The target is an SH3 domain-containing protein from Algimonas.

Target sequence: MSSTQKLTLTATATLGGLYHVDADKTPSGFAVPRFVSLKFGKVNARTGPSRNHSIAYQYQRRGLPVIVVAETEMWRKVRDISGDEAWVRKPALSGEKFAVLTTEATLYAKPDASARSLARIEQGALVQLETCSSDGYCLIRTDNGIKGFTEKHALWGAQNID

Starting nanobody, numbered sequentially along its chain: QVKLEESGGGSVQAGGSLRLSCAASGHISSNVRMGWFRQVPGKEREGVARITRLLNKLWYADSVRDRFTISQDNAKNTVYLQMNSLKLEDTAIYYCTLLQIDYLRGKIIPEVWGQGTQVTVSS

This is the structural model for those sequences.
Amino acid sequence: MSSTQKLTLTATATLGGLYHVDADKTPSGFAVPRFVSLKFGKVNARTGPSRNHSIAYQYQRRGLPVIVVAETEMWRKVRDISGDEAWVRKPALSGEKFAVLTTEATLYAKPDASARSLARIEQGALVQLETCSSDGYCLIRTDNGIKGFTEKHALWGAQNID
Amino acid sequence: QVKLEESGGGSVQAGGSLRLSCAASGHISSNVRMGWFRQVPGKEREGVARITRLLNKLWYADSVRDRFTISQDNAKNTVYLQMNSLKLEDTAIYYCTLLQIDYLRGKIIPEVWGQGTQVTVSS
């Protein structure tokens, strides 16, 4: 089994057990679950939805995609690709769409593996997610501004979880 | 086979600073957790700080939060522990650790440990 298949299955496993809440029943007015991204380069993730709860860990990666799995008015419970869950402040999250490469992948000029290769993107790279198609490719933008297509299954953050 | 090489230990007066380094040799994927444990003789080892490299997700023990900073240099496969405002109770043997993780298959390659480096804080 290739490393791509292993990472894809891991990404699928971390999407399990999600409890759906319609947008009209959430404090935010958006559905749960949903992908969002970290707005800042330092985000405290806490054991509960208040400043009085201890910090479980700190994220230091602006743009990291996470899944909102629960909400209160001012707090969001987020799950990362590792499956860990903790609470962050509402203002620490953005609706801007990003994904993390779960494996090394090729960036193509067209949504087709026979197309001209534009670049290789390393495992763990953070990319902005533009659009994804039913043919299994997503248009992404790298941090140095290159746009191109890569396979959707290599991108954690591109999954349809709504 | 992954091997860890620690450096930067030594003696310092209370209130001082030290920077520990841990360089990993061999092929290391980006899906690793690296960090530091410490042990005072006669006591159990305790975690000090960890970083999950893929997520750049940092954890600290409460006793060192805001005084210690873990960081990484992926190009050199190295993690650093900046220890500021050192206290007598920070005296211990500090061990670097590395864990390679395959969440998909439940496989965890056994955690690799460095040999330890002594940190001594005096008044």

All structures here are computed, and each replacement's effect is inferred from those predictions rather than measured.

## Step 1: Leu54Tyr and Tyr103Leu

Together, Leu54Tyr in CDR2 and Tyr103Leu in CDR3 are predicted to impair binding. In the starting design, Leu54 lies against target Ile81 and Gly124 and makes a backbone hydrogen bond to Arg61, while binder Tyr103 rests on target Ser82. The variant has no reliable pose to explain the loss, and the start remains the incumbent, the best design so far.

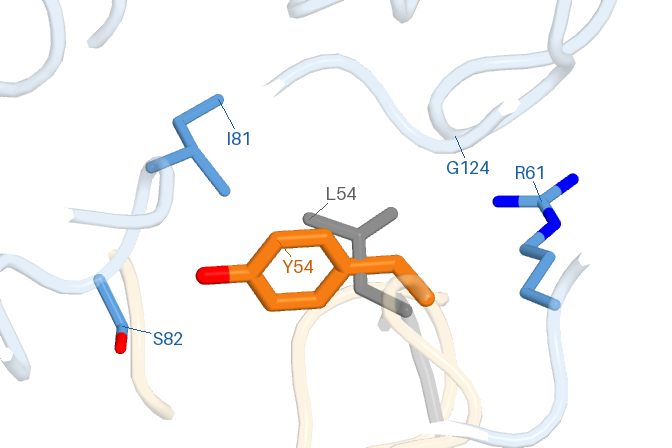
Leu54Tyr near target Arg61, Ile81 and Gly124, with the old side chain gray, the new one orange and target residues blue. These views use one predicted model apiece and draw its polar contacts as dashes; the description keeps to bonds found in a majority of the models.

## Step 2: Positions 57, 103, 107 and 108

Lys57Arg in CDR2, with Tyr103Phe, Lys107Arg and Ile108Val in CDR3, is predicted to be harmful. Binder Lys57 lies along target Tyr57 and Tyr59, forms salt bridges with Asp80 and Asp84, and hydrogen-bonds to Ser82. Binder Lys107 and Ile108 make no lasting contact. Although each replacement is conservative, the variant cannot be placed with confidence and is dropped.

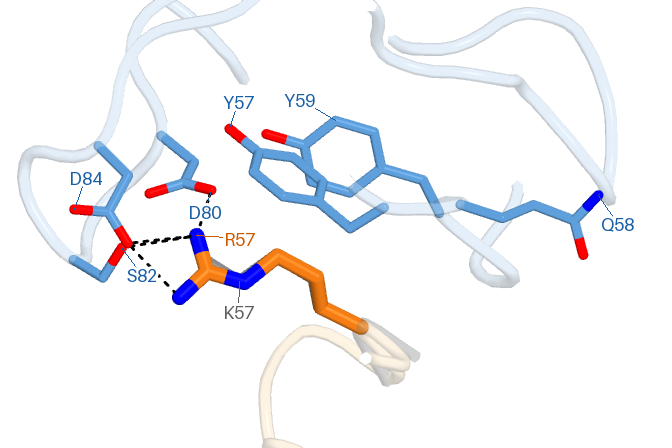
Lys57Arg among target Tyr57, Tyr59, Asp80 and Asp84.

## Step 3: Leu55Thr and Leu58Asp

The CDR2 pair Leu55Thr and Leu58Asp is predicted to impair binding severely. Binder Leu55 nestles against target Leu64, Asp80 and Ile81, while Leu58 pairs its backbone with target Gln58 and leans on Gln60. Smaller, polar side chains probably sacrifice this packing, though no dependable pose confirms it. Both leucines stay.

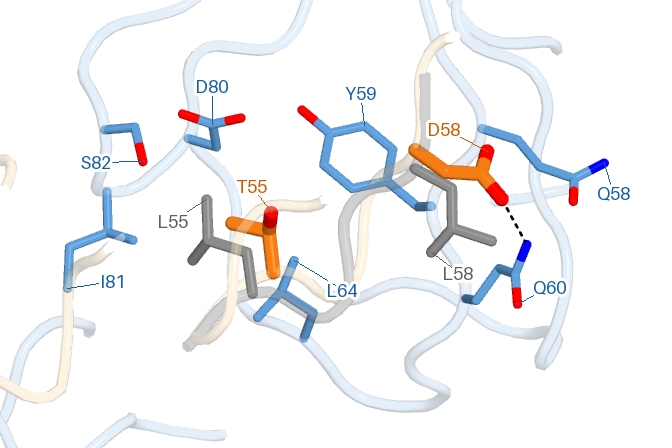
Leu55Thr and Leu58Asp beside target Gln58, Gln60, Leu64 and Ile81.

## Step 4: Leu99Ala

Leu99Ala in CDR3 is predicted to be helpful and enters the incumbent. Neither side chain touches the target consistently, so the contacts do not explain the gain. An indirect effect on loop shape is possible.

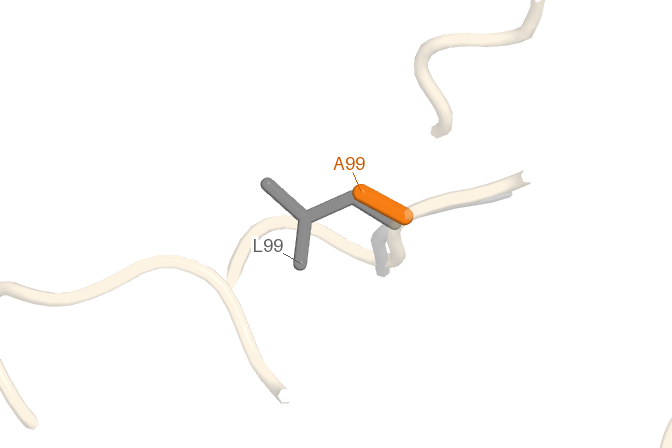
Leu99Ala, with no target residue near enough to draw.

## Step 5: Tyr103Thr

Tyr103Thr is predicted to be harmless, with no gain. The tyrosine only grazes target Thr10 and Ser82, and threonine just brushes Thr10. The binder moves, bringing its Ser29 onto target Ser3 and its Asn31 and Leu54 onto target Leu7. The ring appears dispensable here, but the incumbent keeps it.

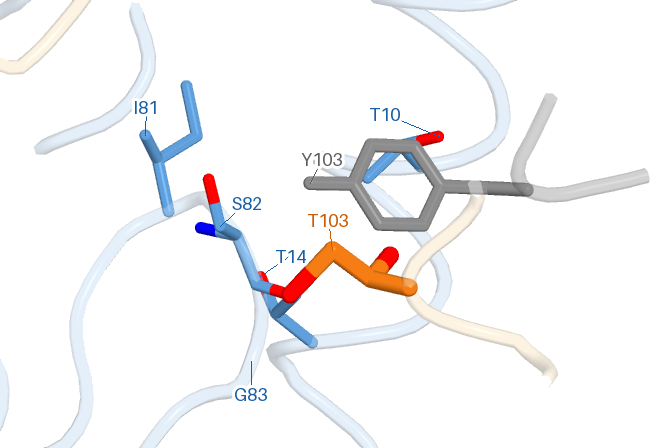
Tyr103Thr near target Thr10 and Ser82, with the old binder overlaid on the new pose.

## Step 6: Lys57Ala and Tyr103Phe

Combining Lys57Ala with Tyr103Phe is predicted to be very harmful, and neither is retained. No trustworthy pose emerges. Alanine lacks both the charge to pair with target Asp80 and Asp84 and the length to lie along the target's tyrosines. That makes it the likelier cause, although the replacements are not separated.

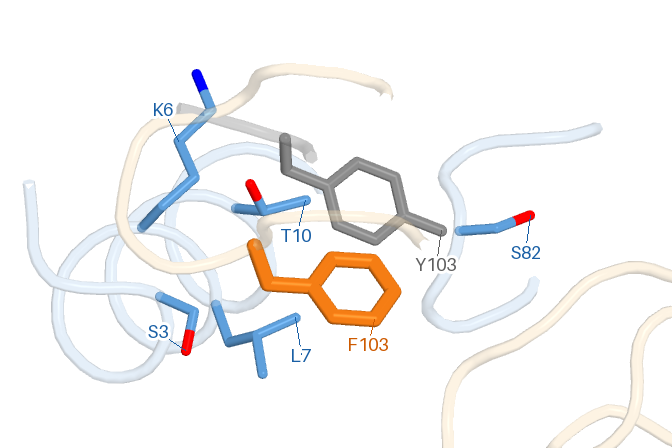
Tyr103Phe near target Thr10 and Ser82, with the variant overlaid on the earlier pose.

## Step 7: Asn31Phe and Ile108Val

Asn31Phe in CDR1 and Ile108Val are jointly predicted to improve binding, and both carry forward. Where the asparagine has no regular partner, phenylalanine settles against target Thr102 and Gln123. Binder position 108 stays uninvolved. The added packing is a plausible contributor, but its share is unknown.

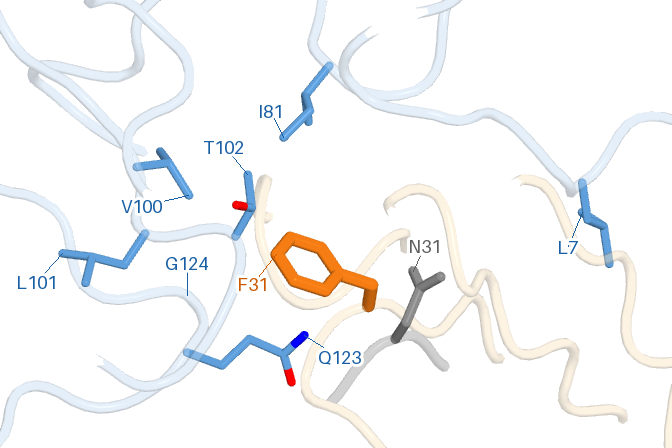
Asn31Phe beside target Thr102 and Gln123.

## Step 8: Phe31Asp

Predicted binding is essentially unchanged by Phe31Asp. Aspartate gives up the ring's contacts with target Thr102 and Gln123, and as the binder repositions, its Tyr103 leaves target Thr10. These contacts therefore seem expendable, which cautions against crediting the previous gain to the ring. Phe31 stays in the incumbent.

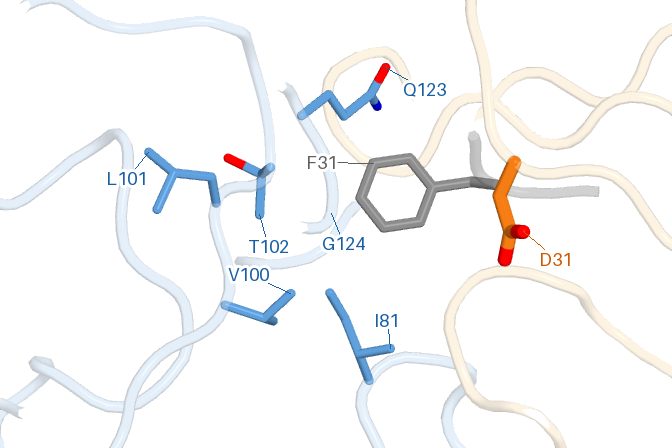
Phe31Asp near target Ile81, Thr102 and Gln123.

## Step 9: Lys57Arg and Lys107Arg

Lys57Arg with Lys107Arg is predicted to be harmless, leaving the incumbent in place. Arg57 preserves the contacts with target Tyr57, Tyr59 and Ser82 and the salt bridges to Asp80 and Asp84, and adds packing against Asp84. Binder position 107 has no persistent contact either way. The acidic site apparently accepts either long, positive side chain.

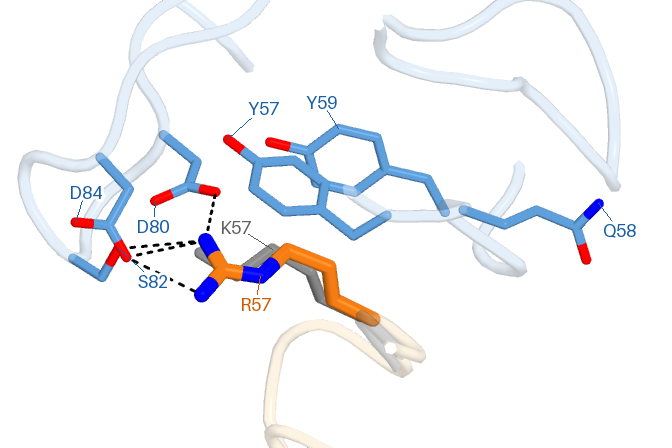
Lys57Arg with target Tyr57, Tyr59, Asp80, Ser82 and Asp84.

## Step 10: Lys107Arg

Alone, Lys107Arg is predicted to be neutral and is not adopted. The charge is conserved, and neither residue engages the target steadily. This suggests that step 9 conceals no large opposing effects.

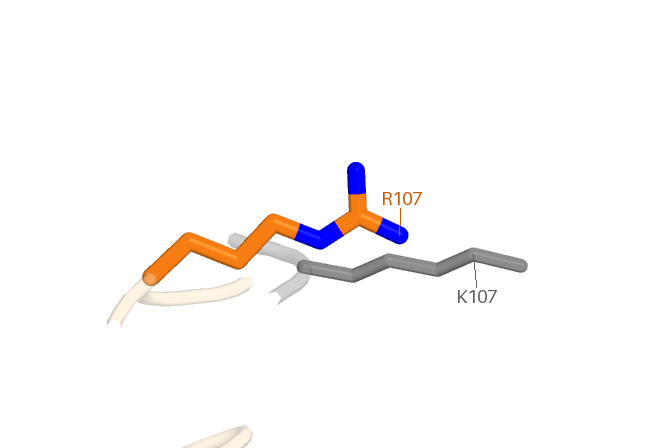
Lys107Arg, with the old binder overlaid on the new pose and no target residue within drawing range.

## Step 11: Positions 31, 57, 103 and 104

Phe31Asp, Lys57Ala, Tyr103Phe and Leu104Phe together are predicted to impair binding greatly and are discarded. In the incumbent, Tyr103 meets target Thr10, Ile81 and Thr102, while its CDR3 neighbor Leu104 skims Thr10. The variant's placement is uncertain. Since Phe31Asp alone is tolerated, suspicion falls again on the loss of Lys57's salt bridges, though either new phenylalanine could contribute.

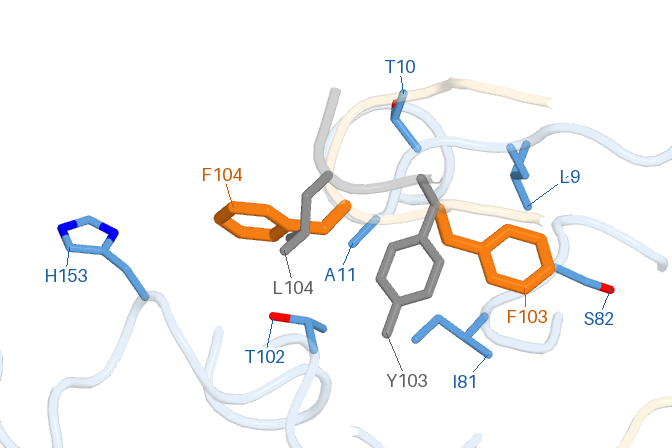
Leu104Phe and Tyr103Phe near target Thr10, Ile81 and Thr102, with the variant overlaid on the earlier pose.

## Step 12: Positions 30, 33, 53 and 107

Ser30Ile and Arg33Ala in CDR1, Arg53Ile in CDR2 and Lys107Arg are predicted to be helpful as a set, giving a new incumbent. In an adjusted pose, Ile30 still rests on target Gln123 but lacks serine's hydrogen bond to that residue's backbone. The other positions have no sustained contact before or after. A more hydrophobic surface or lower positive charge might help, but no single replacement can be credited.

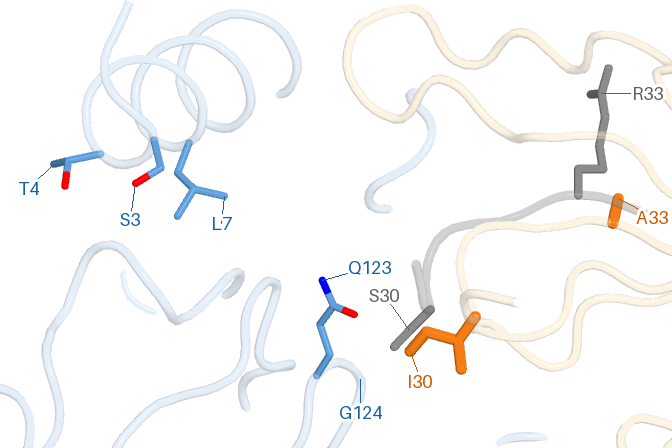
Ser30Ile and Arg33Ala with target Ser3, Leu7 and Gln123.

## Step 13: Leu54Gln and Gly106Leu

Leu54Gln, paired with Gly106Leu in CDR3, is predicted to be harmful. The binder shifts, and Gln54 keeps the backbone hydrogen bond to target Arg61 but loses the packing against Ile81, Val100 and Gly124. Binder Leu106 only just reaches target Ala13. As with tyrosine in step 1, a more polar residue may suit this nonpolar patch less well than leucine. The incumbent stands.

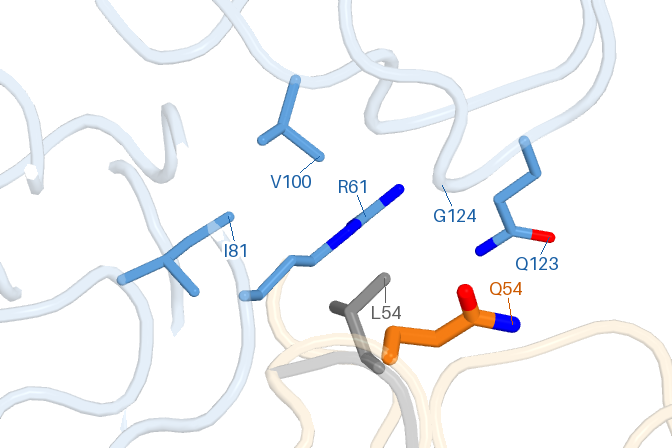
Leu54Gln beside target Arg61, Ile81, Val100 and Gly124.

## Step 14: Leu55Arg and Gly106Tyr

With Leu55Arg and Gly106Tyr, predicted binding falls sharply, so neither carries forward. The variant finds no convincing pose. Arginine would bring a long, charged side chain to leucine's place against target Leu64 and Ile81, probably a poor fit despite nearby Asp80. Replacing binder Gly106, which has no steady partner, could also constrain CDR3.

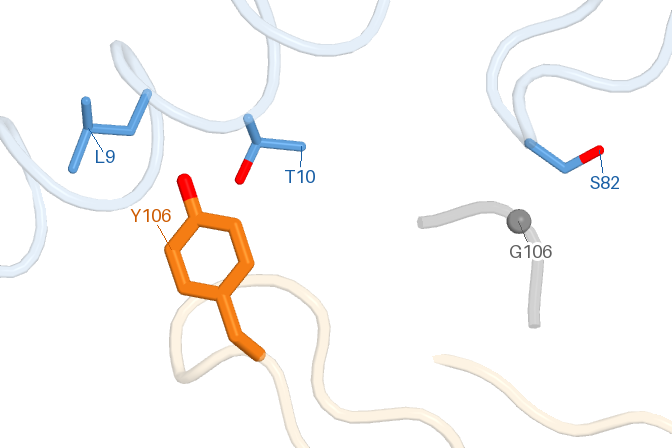
Gly106Tyr near target Leu9, Thr10 and Ser82, with the variant overlaid on the earlier pose.

## Step 15: Phe31Leu and Tyr103Trp

Phe31Leu and Tyr103Trp are predicted to improve binding, and both join the incumbent. As the binder resettles, position 31 exchanges faint contact with target Thr102 and Gln123 for packing against Ile81 and Ser82, previously the partners of binder Tyr103. Trp103 now spans target Ala11, Ile81, Thr102 and Trp156. The larger ring and the leucine may cover this surface better in combination.

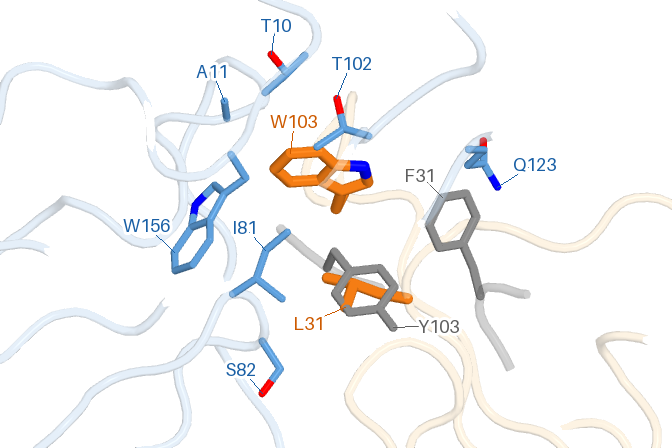
Tyr103Trp and Phe31Leu among target Ala11, Ile81, Ser82, Thr102 and Trp156.

## Step 16: Leu55Phe

Leu55Phe is predicted to be strongly harmful and is rejected. Phenylalanine retains target Leu64, Asp80 and Ile81, reaches Tyr59 and Val66, and adds a backbone hydrogen bond with Gln60. In the altered pose, binder Ile30 and Asn56 gain hydrogen bonds and Ile101 meets target Ser82. However, binder Ile30, Leu31 and Leu54 part from target Thr102, Ile81 and Gly124, respectively. The bulky ring may displace its neighbors at a cost the new contacts cannot repay.

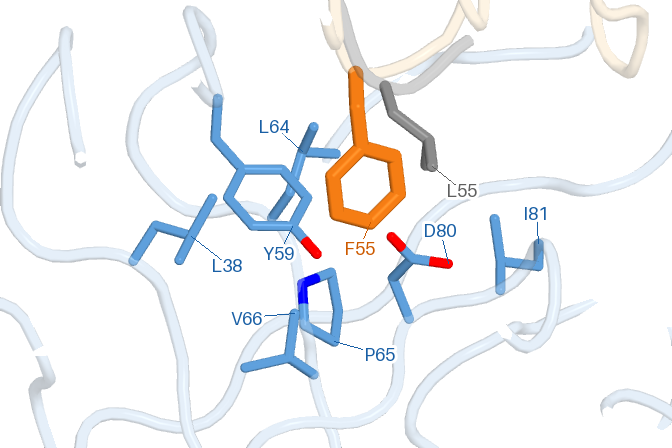
Leu55Phe among target Tyr59, Leu64, Val66, Asp80 and Ile81.

## Step 17: Leu58Thr and Gly106Trp

Leu58Thr plus Gly106Trp is predicted to impair binding, and the incumbent holds. Thr58 maintains the backbone pairing with target Gln58 but no longer covers Gln60. Binder Trp106 reaches target Leu15, Arg79, Gly83 and Trp156, and a change of pose brings binder Trp59, Ile101 and Trp103 against target Tyr57, Ser82 and Gln159, respectively. Losing leucine's packing or glycine's flexibility may outweigh these additions.

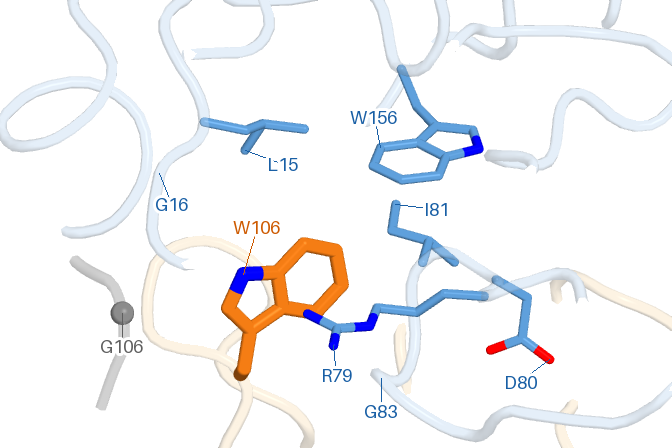
Gly106Trp near target Leu15, Arg79, Gly83 and Trp156, with the old binder overlaid on the new pose.

## What the predictions favor

The best design comes from step 15 and is predicted to bind far better than the start, with a confidently modelled interface. It carries Ser30Ile, Asn31Leu, Arg33Ala, Arg53Ile, Leu99Ala, Tyr103Trp, Lys107Arg and Ile108Val.

Final sequence: QVKLEESGGGSVQAGGSLRLSCAASGHISILVAMGWFRQVPGKEREGVARITILLNKLWYADSVRDRFTISQDNAKNTVYLQMNSLKLEDTAIYYCTLAQIDWLRGRVIPEVWGQGTQVTVSS

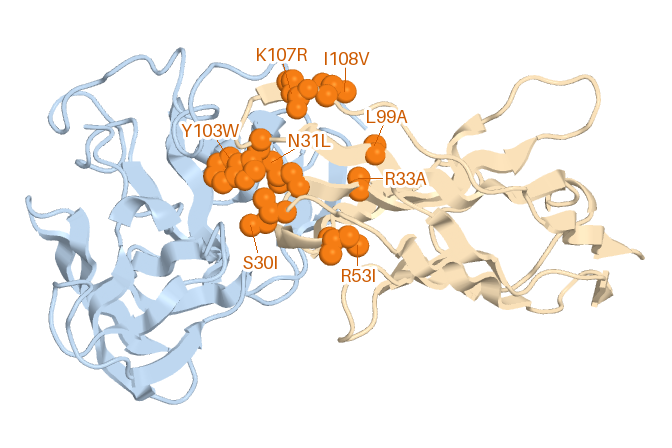
The final complex, with the target pale blue, the binder pale orange and side chains that differ from the start as orange spheres.

The predictions favor an interface built on the original CDR2 residues 54 to 58. Leucines at 54 and 55 cover the nonpolar surface around target Leu64, Ile81 and Val100. Binder Asn56 and Leu58 pair backbone to backbone with target Gln60 and Gln58. Binder position 57 suits a long, positive side chain, lysine or arginine, facing target Asp80 and Asp84.

Around this core, the favored design adds hydrophobic packing: Ile30 on target Thr102 and Gln123, and Leu31 with Trp103 around target Ile81. Alanine is preferred to leucine at binder position 99, despite having no steady contact.

The clearest thing to avoid is the bulk of phenylalanine at binder position 55. With less certainty, because they appear only in combinations, the predictions also disfavor alanine at 57, polar or charged replacements for the CDR2 leucines, phenylalanine or leucine at 103, and large residues at 106. Preserving the fit of CDR2 appears to matter more than accumulating contacts.